A nanobody against an actinomycete MOSC domain-containing protein, change by change

The target is a MOSC domain-containing protein from Actinomycetes, and the sequence shown may be one domain of it.

Target sequence: MVDLPHEHRVEIAFLVASPVHRLEGRPSDGPRDEPGEPPSRVSVRVRAGLGIVGDRYFGQRAHRTAAVTVMAVESVERVARELGVEAGLDPVDTRRNVLLRGADVDRLRGMRFSIDSGHGPVEFQGHRPANPCAWMDVMLAPGAFRALRGRGGVRCEPLGDGILTVGPAVLRTERPLGDEDGDGARLF

Starting nanobody, numbered straight along the chain: QVQLQESGGGLVQPGGSLRLSCTASESILKLFSVGWYRQISGKERELVARIILASDETDYSDSVKGRFTITRDNTKNTVYLQMNSLKRGDTAVYYCNAKRVRSYGSTDIWGQGTQVTVSS

Predicted complex (target, then binder):
Amino acid sequence: MVDLPHEHRVEIAFLVASPVHRLEGRPSDGPRDEPGEPPSRVSVRVRAGLGIVGDRYFGQRAHRTAAVTVMAVESVERVARELGVEAGLDPVDTRRNVLLRGADVDRLRGMRFSIDSGHGPVEFQGHRPANPCAWMDVMLAPGAFRALRGRGGVRCEPLGDGILTVGPAVLRTERPLGDEDGDGARLF
Amino acid sequence: QVQLQESGGGLVQPGGSLRLSCTASESILKLFSVGWYRQISGKERELVARIILASDETDYSDSVKGRFTITRDNTKNTVYLQMNSLKRGDTAVYYCNAKRVRSYGSTDIWGQGTQVTVSS
Repeated sequence: MVDLPHEHRVEIAFLVASPVHRLEGRPSDGPRDEPGEPPSRVSVRVRAGLGIVGDRYFGQRAHRTAAVTVMAVESVERVARELGVEAGLDPVDTRRNVLLRGADVDRLRGMRFSIDSGHGPVEFQGHRPANPCAWMDVMLAPGAFRALRGRGGVRCEPLGDGILTVGPAVLRTERPLGDEDGDGARLF
Repeated sequence: QVQLQESGGGLVQPGGSLRLSCTASESILKLFSVGWYRQISGKERELVARIILASDETDYSDSVKGRFTITRDNTKNTVYLQMNSLKRGDTAVYYCNAKRVRSYGSTDIWGQGTQVTVSS
């Protein structure tokens, strides 16, 4: 196991899992219909190499390195400000799995990290960016696709089994995120 | 909940023009689509024109193509239907419709309707 010496206090603001591929086809045709149950979860079970139990990508071999997506809530808040959406935007509508507050999540590309939300650390390998697509313009607001460039979150592979729960959490990383031991204001 | 306020209906002669407005109580940037439907007396409500807000793609019924134009003004949270070359067959109640999509559902929002009467 890689040593994870850099600690960051964060919050899991939302956990999202759904068995339904809602964002398929042309964005201009709208998302696929599904029962009206929200995809937000209080808690999720993570399985190493497989993803989040009950999520549409769970156990999908072609998506092993992208089985869990992690994104900063601050990125959605920035998009709302840039686009002038006064009422704000709902991060759940990104359909990213783990929505964190308090860290520069897009720096987790290519990095080992763990998230401990009170049930022990769950380790991940960050891989490539979770690039936004045209569906962001539909689900969030027109212009969101471009506004999220470079801030769409990270595609991750779970390396350990465990539980993530909404609420306070500790993010540990193998390398610094830039301001972990100094002034934390305006991290991103 | 988004509310829609329609205006611009009325009485007009054949060949004339009207401009309908539909103003949303919140930013239209959060909507998937805004459009106009009409109900001709004794018939089912039918699509007239619709704009997809993410792409500006428009959809018109065949009976209005080339005569009606749908546009939007994001700063006023308003969608317009310019109706030119009006015919007696265009007489109907016109309803604004907005569709809001979420990660887990969709909602149709309707205005109260505005009467358009084409008569000499």

Structures and binding outcomes here are all computed from models, and none has been tested in the laboratory.

On this prediction, Lys30Arg + Ser55Leu + Tyr104Gln would make binding stronger than in the starting design. The three changes fall in CDR1, CDR2 and CDR3 of the binder. The starting design has no placement on the target that the model trusts, so there are no earlier contacts to compare. In the new model, the binder's Arg30 rests against the target's Val85, Leu55 sits on Pro27, Ser28 and Val138, and Gln104 lies along Pro38 and Pro39. A likely contribution is Leu55, which offers a greasy side chain to Pro27 and Val138 where serine has little to give. The changes came together, so none can be credited alone. All three are carried forward.

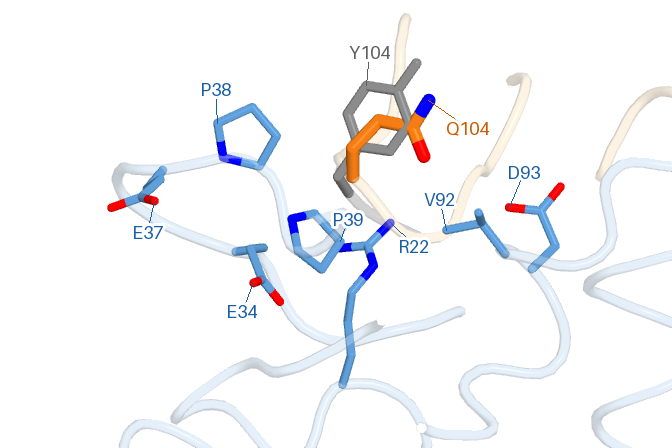
Close-up of Tyr104Gln, with the old side chain in gray, the new one in orange and the target's Arg22, Glu34, Glu37, Pro38, Pro39, Val92 and Asp93 in blue. Throughout, dashed lines are the polar contacts of just the one model drawn; the text goes by what most predictions agree on, which may be fewer bonds.

For the candidate Ser33Ala + Gly105Arg, predicted affinity for the target versus the best design so far is higher. Position 33, in CDR1, has no steady contact with the target before or after. Position 105, in CDR3, changes more: the glycine reaches the target's Arg22 only through a backbone hydrogen bond, while the new arginine lies against Asp33 and forms a salt bridge with it. Opposite charges make that a reasonable source of the gain. The rest of CDR3 also shifts. Gln104 picks up backbone hydrogen bonds to Arg22 and Glu34, while Arg102 gives up a salt bridge with Asp90 and Ser103 its contacts with Val92 and Asp93. Phe32 in CDR1 now also touches Asp29. Both changes are kept.

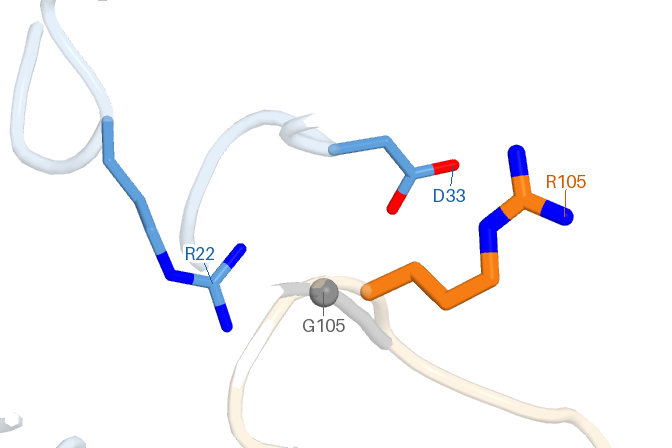
Close-up of Gly105Arg, with the target's Arg22 and Asp33 drawn.

Incorporating Phe32Leu + Leu53Tyr + Leu55Glu is predicted to reduce affinity sharply. In the best design so far, the binder's Phe32 sits against the target's Ser28, Asp29, Gly30 and Val138, and Leu55 covers Pro27, Ser28 and Val138. Leu53, also in CDR2, has no steady contact. With the changes, the model no longer settles on a trustworthy placement, so the new contacts cannot be read. One probable problem is Glu55, which puts a charge where a nonpolar side chain had met proline and valine. The loss of the aromatic ring at 32 may matter as much. The best design so far stands.

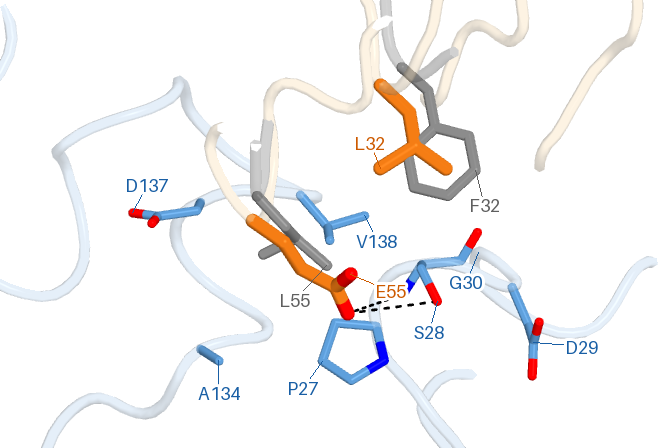
Close-up of Phe32Leu and Leu55Glu, with the target's Pro27, Ser28, Asp29, Gly30, Ala134, Asp137 and Val138 drawn.

Relative to the best design so far, Phe32Tyr + Arg50Lys + Leu53Phe is predicted to make the interaction with the target much weaker. Phe32 holds the contacts just described, Arg50 in CDR2 only grazes the target's Ser28, and Leu53 still touches nothing steadily. Once more the altered binder has no dependable modeled position. Tyrosine keeps the ring at 32 but adds a polar hydroxyl, which may suit this partly nonpolar spot poorly. Lysine keeps the positive charge at 50, so charge alone does not account for the result. The three effects cannot be separated, and the design to beat is unchanged.

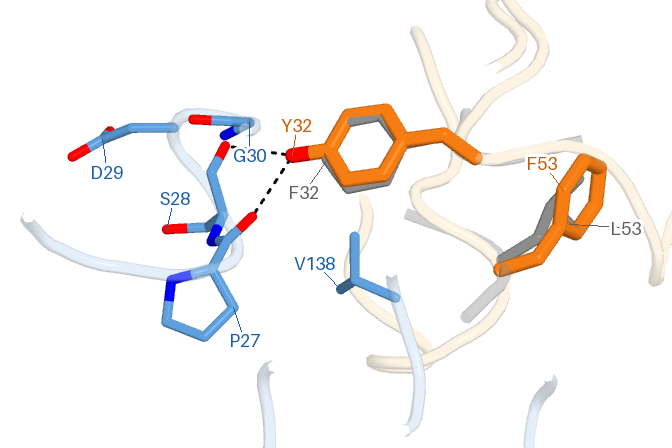
Close-up of Phe32Tyr and Leu53Phe, with the target's Pro27, Ser28, Asp29, Gly30 and Val138 drawn.

Put simply, Phe32Ile + Ile52Phe + Ser106Asp is predicted to make this binder stick to the target far less tightly. Before the changes, Phe32 fills its place beside Ser28, Asp29, Gly30 and Val138, Ile52 in CDR2 rests on Ser28, and Ser106 in CDR3 makes a backbone hydrogen bond to the target's Asp33. Afterward, no contact can be assigned with confidence. Asp106 would bring a negative charge close to the negative Asp33, a plausible source of repulsion, though the swaps at 32 and 52 could be just as costly. None of the three is carried forward.

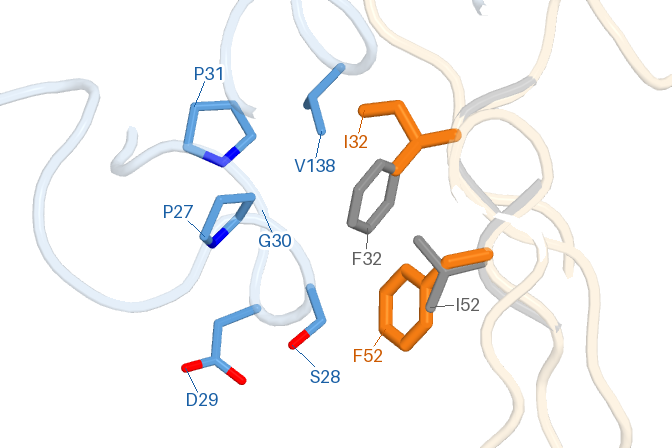
Close-up of Phe32Ile and Ile52Phe, the variant laid onto the earlier design's pose, with the target's Pro27, Ser28, Asp29, Gly30, Pro31 and Val138 drawn.

On this prediction, Leu29Ile + Leu53Tyr + Gln104Ala would make binding much weaker. Leu29, in CDR1, makes only slight contact with the target's Pro142, and Leu53 makes no steady one. Gln104 does far more in the best design so far: its side chain hydrogen-bonds to the backbone of Glu34 and Gly36 and lies against Glu34, Pro38 and Pro39, while its own backbone bonds to Arg22 and Glu34. The variant's pose is too uncertain to show what replaces this. Alanine has no polar group to make the side-chain hydrogen bonds, which probably contributes to the drop. The earlier design remains the reference.

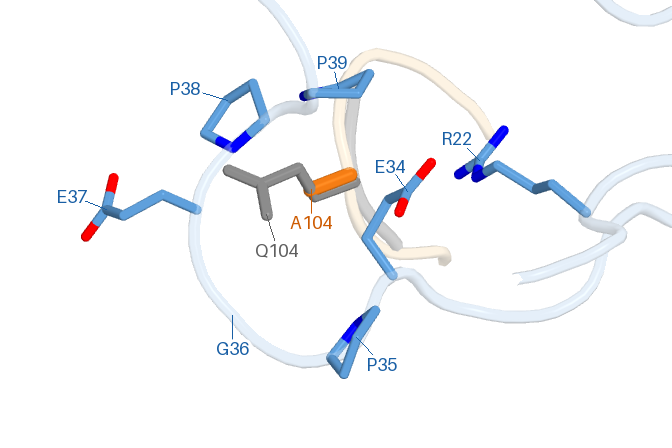
Close-up of Gln104Ala, with the target's Arg22, Glu34, Pro35, Gly36, Glu37, Pro38 and Pro39 drawn.

For the candidate Phe32Asn + Arg50Lys + Leu55Ala, predicted affinity versus the best design so far is much lower. Two of these positions, 32 and 55, supply the nonpolar side chains that meet the target around Ser28 and Val138; Arg50 merely brushes Ser28. The model finds no reliable arrangement for the new combination. Asparagine is polar and lacks a ring, and alanine is much smaller than leucine, so a reduced nonpolar surface is a fair explanation. How the cost divides among the three changes stays unknown, and all are set aside.

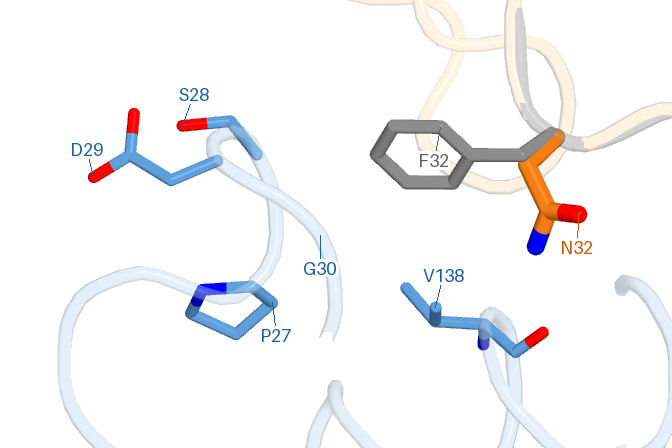
Close-up of Phe32Asn, the variant laid onto the earlier design's pose, with the target's Pro27, Ser28, Asp29, Gly30 and Val138 drawn.

Incorporating Arg102Tyr + Ser103Asp is predicted to reduce affinity. Both residues are in CDR3, near the target's Arg22. Arg102 makes a marginal contact with Arg22, and Tyr102 does the same. Ser103 has a backbone hydrogen bond to Arg22, whereas Asp103 has no steady contact. That missing bond fits the weaker prediction. It is notable because an acidic side chain might have been expected to favor a nearby arginine; here the opposite charge brings no modeled contact. Neither change enters the best design so far.

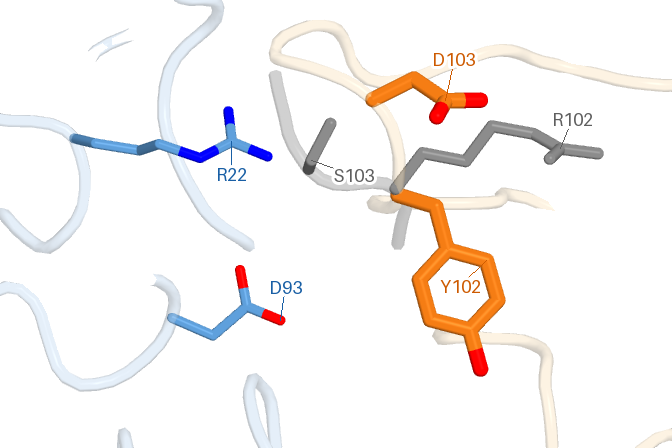
Close-up of Arg102Tyr and Ser103Asp, with the target's Arg22 and Asp93 drawn.

Relative to the best design so far, Gln104Tyr + Arg105Gly is predicted to make the interaction with the target much weaker. These changes restore the starting residues at two neighboring CDR3 positions. What they replace is substantial: Gln104 with its hydrogen bonds to the Glu34 to Gly36 stretch and its contact with Pro38 and Pro39, and Arg105 with its salt bridge to Asp33. The resulting model gives no firm placement. Glycine cannot supply the positive charge that pairs with Asp33, which is one likely cost, but the exchange at 104 may weigh as heavily. Gln104 and Arg105 stay.

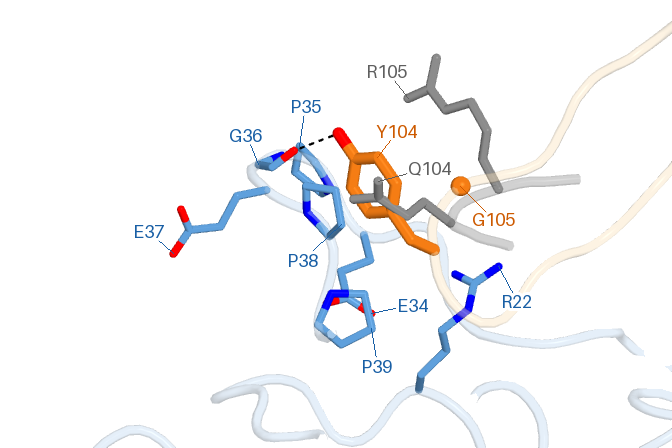
Close-up of Gln104Tyr and Arg105Gly, with the target's Arg22, Glu34, Pro35, Gly36, Glu37, Pro38 and Pro39 drawn.

Put simply, Phe32Met + Gln104Met is predicted to make this binder stick to the target far less tightly. One change lies in CDR1, beside the target's Ser28 to Gly30 stretch and Val138; the other lies in CDR3, beside Glu34 to Pro39. The model cannot place this binder securely either. Methionine is nonpolar and flexible, so it offers no ring at 32 and cannot replace glutamine's side-chain hydrogen bonds at 104. Either shortfall could explain the result, and the pair does not show which dominates. The best design so far is retained.

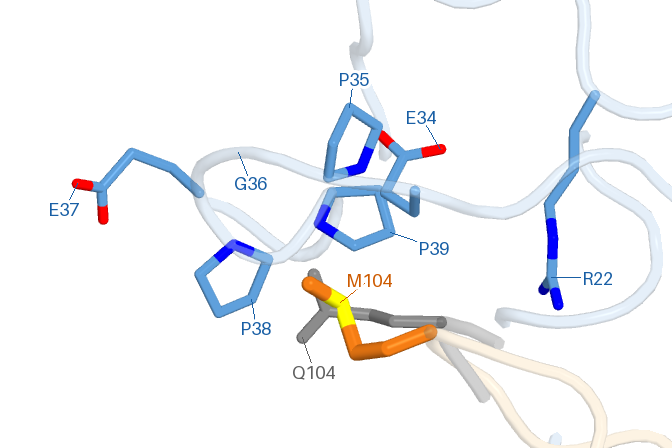
Close-up of Gln104Met, with the target's Arg22, Glu34, Pro35, Gly36, Glu37, Pro38 and Pro39 drawn.

On this prediction, Leu53Val + Ala54Gly + Leu55Gln would make binding weaker. All three changes are in CDR2, and this time the modeled contacts can be compared. Val53 gains a glancing touch on the target's Pro142. Ala54 had rested on Asp137, while Gly54 only skims Asp137 and Pro142. Leu55 had covered Pro27, Ser28 and Val138, but Gln55 keeps only Ser28. The polar glutamine probably suits the proline and valine less well than leucine does, although the thinner contact at 54 may add to the deficit. The changes are not adopted.

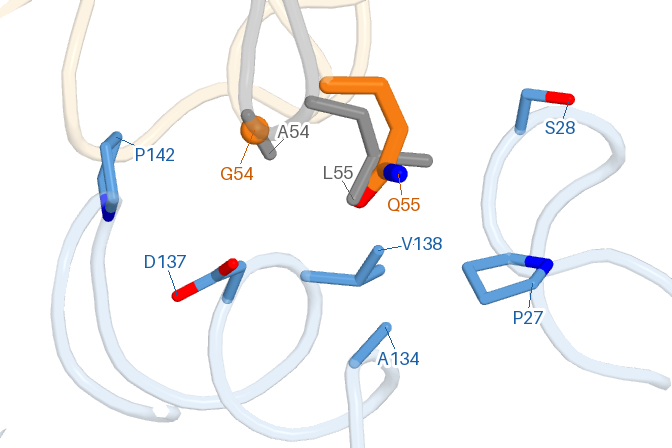
Close-up of Leu55Gln and Ala54Gly, with the target's Pro27, Ser28, Ala134, Asp137, Val138 and Pro142 drawn.

For the candidate Ile52Val + Val101Leu, predicted affinity versus the best design so far is higher. Val52, in CDR2, still rests on the target's Ser28, as isoleucine did. Leu101, in CDR3, still meets Pro31, as valine did. Gln104 no longer shows its backbone hydrogen bond to Arg22, which by itself would not suggest a gain. Leucine's slightly larger nonpolar side chain may suit Pro31 better, but the listed contacts do not establish this, nor do they separate the two changes. Both are carried forward.

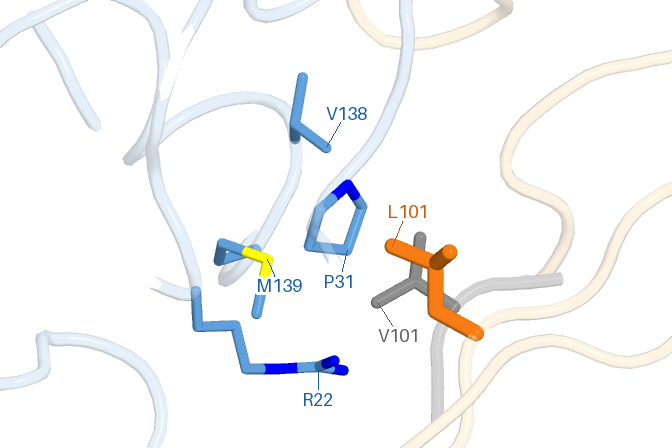
Close-up of Val101Leu, with the target's Arg22, Pro31, Val138 and Met139 drawn.

Incorporating Lys99Arg + Leu101Val + Gln104Tyr is predicted to reduce affinity sharply. All three positions are in CDR3. Position 99 has no steady contact in either version, and position 101 stays against Pro31. At 104, the glutamine side chain had hydrogen-bonded to the backbone of Glu34, Gly36 and Glu37. Tyrosine keeps the backbone pairing with Glu34 and the contact with Glu34, Pro38 and Pro39, but not those side-chain bonds. Their absence is the clearest modeled difference and a likely reason for the fall, though the other two changes are not ruled out. The previous residues remain in place.

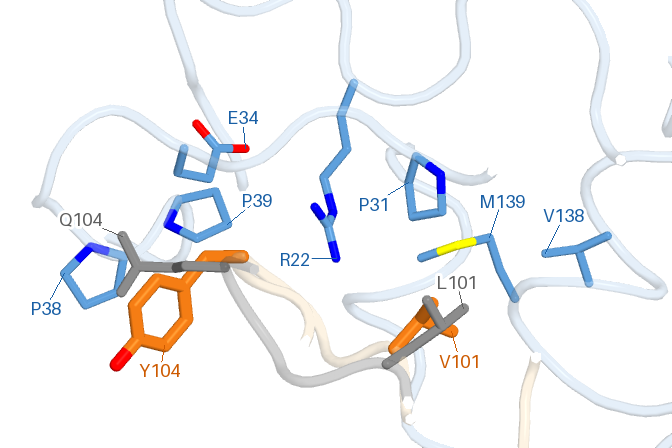
Close-up of Gln104Tyr and Leu101Val, with the target's Arg22, Pro31, Glu34, Pro38, Pro39, Val138 and Met139 drawn.

Relative to the best design so far, Phe32Leu + Leu55Phe + Leu101Ser is predicted to make the interaction with the target much weaker. Phe32 and Leu55 share the surface around Ser28 and Val138, and Leu101 sits on Pro31. The altered binder has no modeled pose firm enough to interpret. Serine at 101 is small and polar, a poor substitute for leucine against proline. At 55, phenylalanine is still nonpolar but bulkier, so size may matter there. The combination hides each change's share, and none is kept.

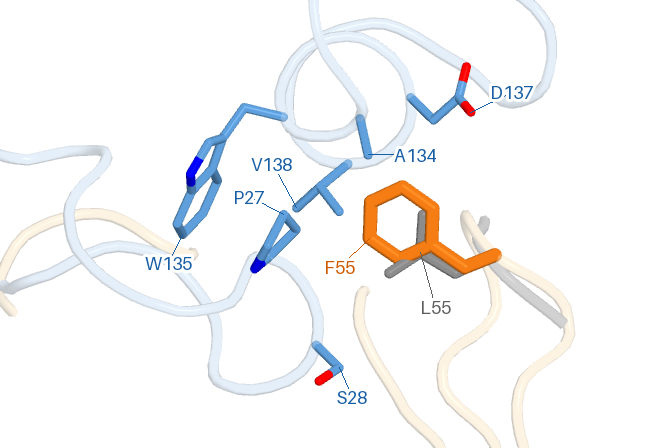
Close-up of Leu55Phe, the variant laid onto the earlier design's pose, with the target's Pro27, Ser28, Ala134, Trp135, Asp137 and Val138 drawn.

Put simply, Glu57Thr + Arg102Leu + Thr107Glu is predicted to make this binder stick to the target more tightly. Position 57, in CDR2, makes only a faint contact with the target's Ser28 before and after. Position 102, in CDR3, keeps its backbone hydrogen bond to Arg22 despite the new side chain, and position 107 has no steady contact in either version. Nearby, Ser103 gains a backbone hydrogen bond to Arg95, while Ser106 gives up its own to Asp33. This exchange does not clearly explain the improvement, and no single change can claim it. All three are carried forward.

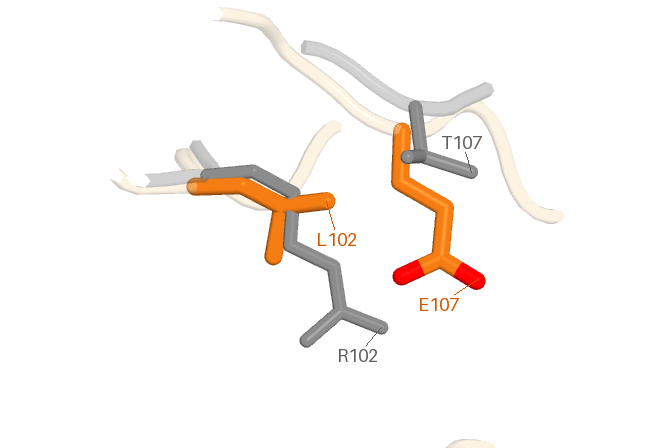
Close-up of Arg102Leu and Thr107Glu, where no target residue is close enough to be drawn.

This last candidate is the best design overall, predicted to bind far better than the starting one, with a confidently modeled interface.

Final design: QVQLQESGGGLVQPGGSLRLSCTASESILRLFAVGWYRQISGKERELVARIVLALDTTDYSDSVKGRFTITRDNTKNTVYLQMNSLKRGDTAVYYCNAKRLLSQRSEDIWGQGTQVTVSS

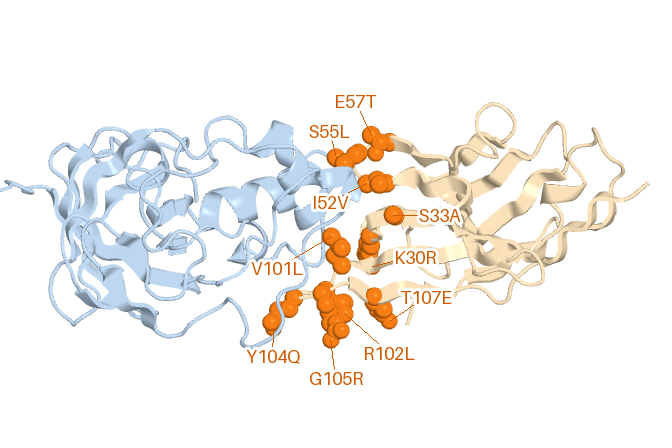
The whole final complex, with the target in pale blue, the binder in pale orange and the side chains that differ from the start shown as orange spheres.

Taken together, the predictions favor a binder that covers two neighboring parts of this target: the stretch from Pro27 to Pro39, and the surface around Asp137, Val138 and Pro142. In CDR1, position 32 favors phenylalanine against Ser28, Asp29, Gly30 and Val138. Candidates with leucine, isoleucine, methionine, tyrosine or asparagine there all fare much worse, though always alongside other changes.

In CDR2, position 55 favors a mid-sized nonpolar side chain, leucine, over Pro27, Ser28 and Val138. Glutamate, glutamine, alanine and phenylalanine all appear in weaker candidates, again never alone. Small residues do well beside it: Val52 on Ser28 and Ala54 on Asp137 and Pro142. Arg50 hydrogen-bonds through its side chain to the backbone of Ser28 in the final model, and both candidates with lysine there do much worse, with other changes present.

In CDR3, position 104 calls for a side chain that can hydrogen-bond to the backbone of Glu34, Gly36 and Glu37 while lying against Pro38 and Pro39. Glutamine does both; alanine, methionine and tyrosine accompany large predicted losses. Leu101 gives Pro31 a nonpolar partner. Leu102 and Ser103 contribute through their backbones, to Arg22 and Arg95, so side chains that disturb the loop are a risk. An arginine at 105 can pair with Asp33, but that salt bridge is not among the final design's main contacts, so its lasting value is less certain.

What the predictions advise against is charge or extra polarity at 55, any replacement of Phe32 or Gln104 tried here, and added negative charge near Asp33.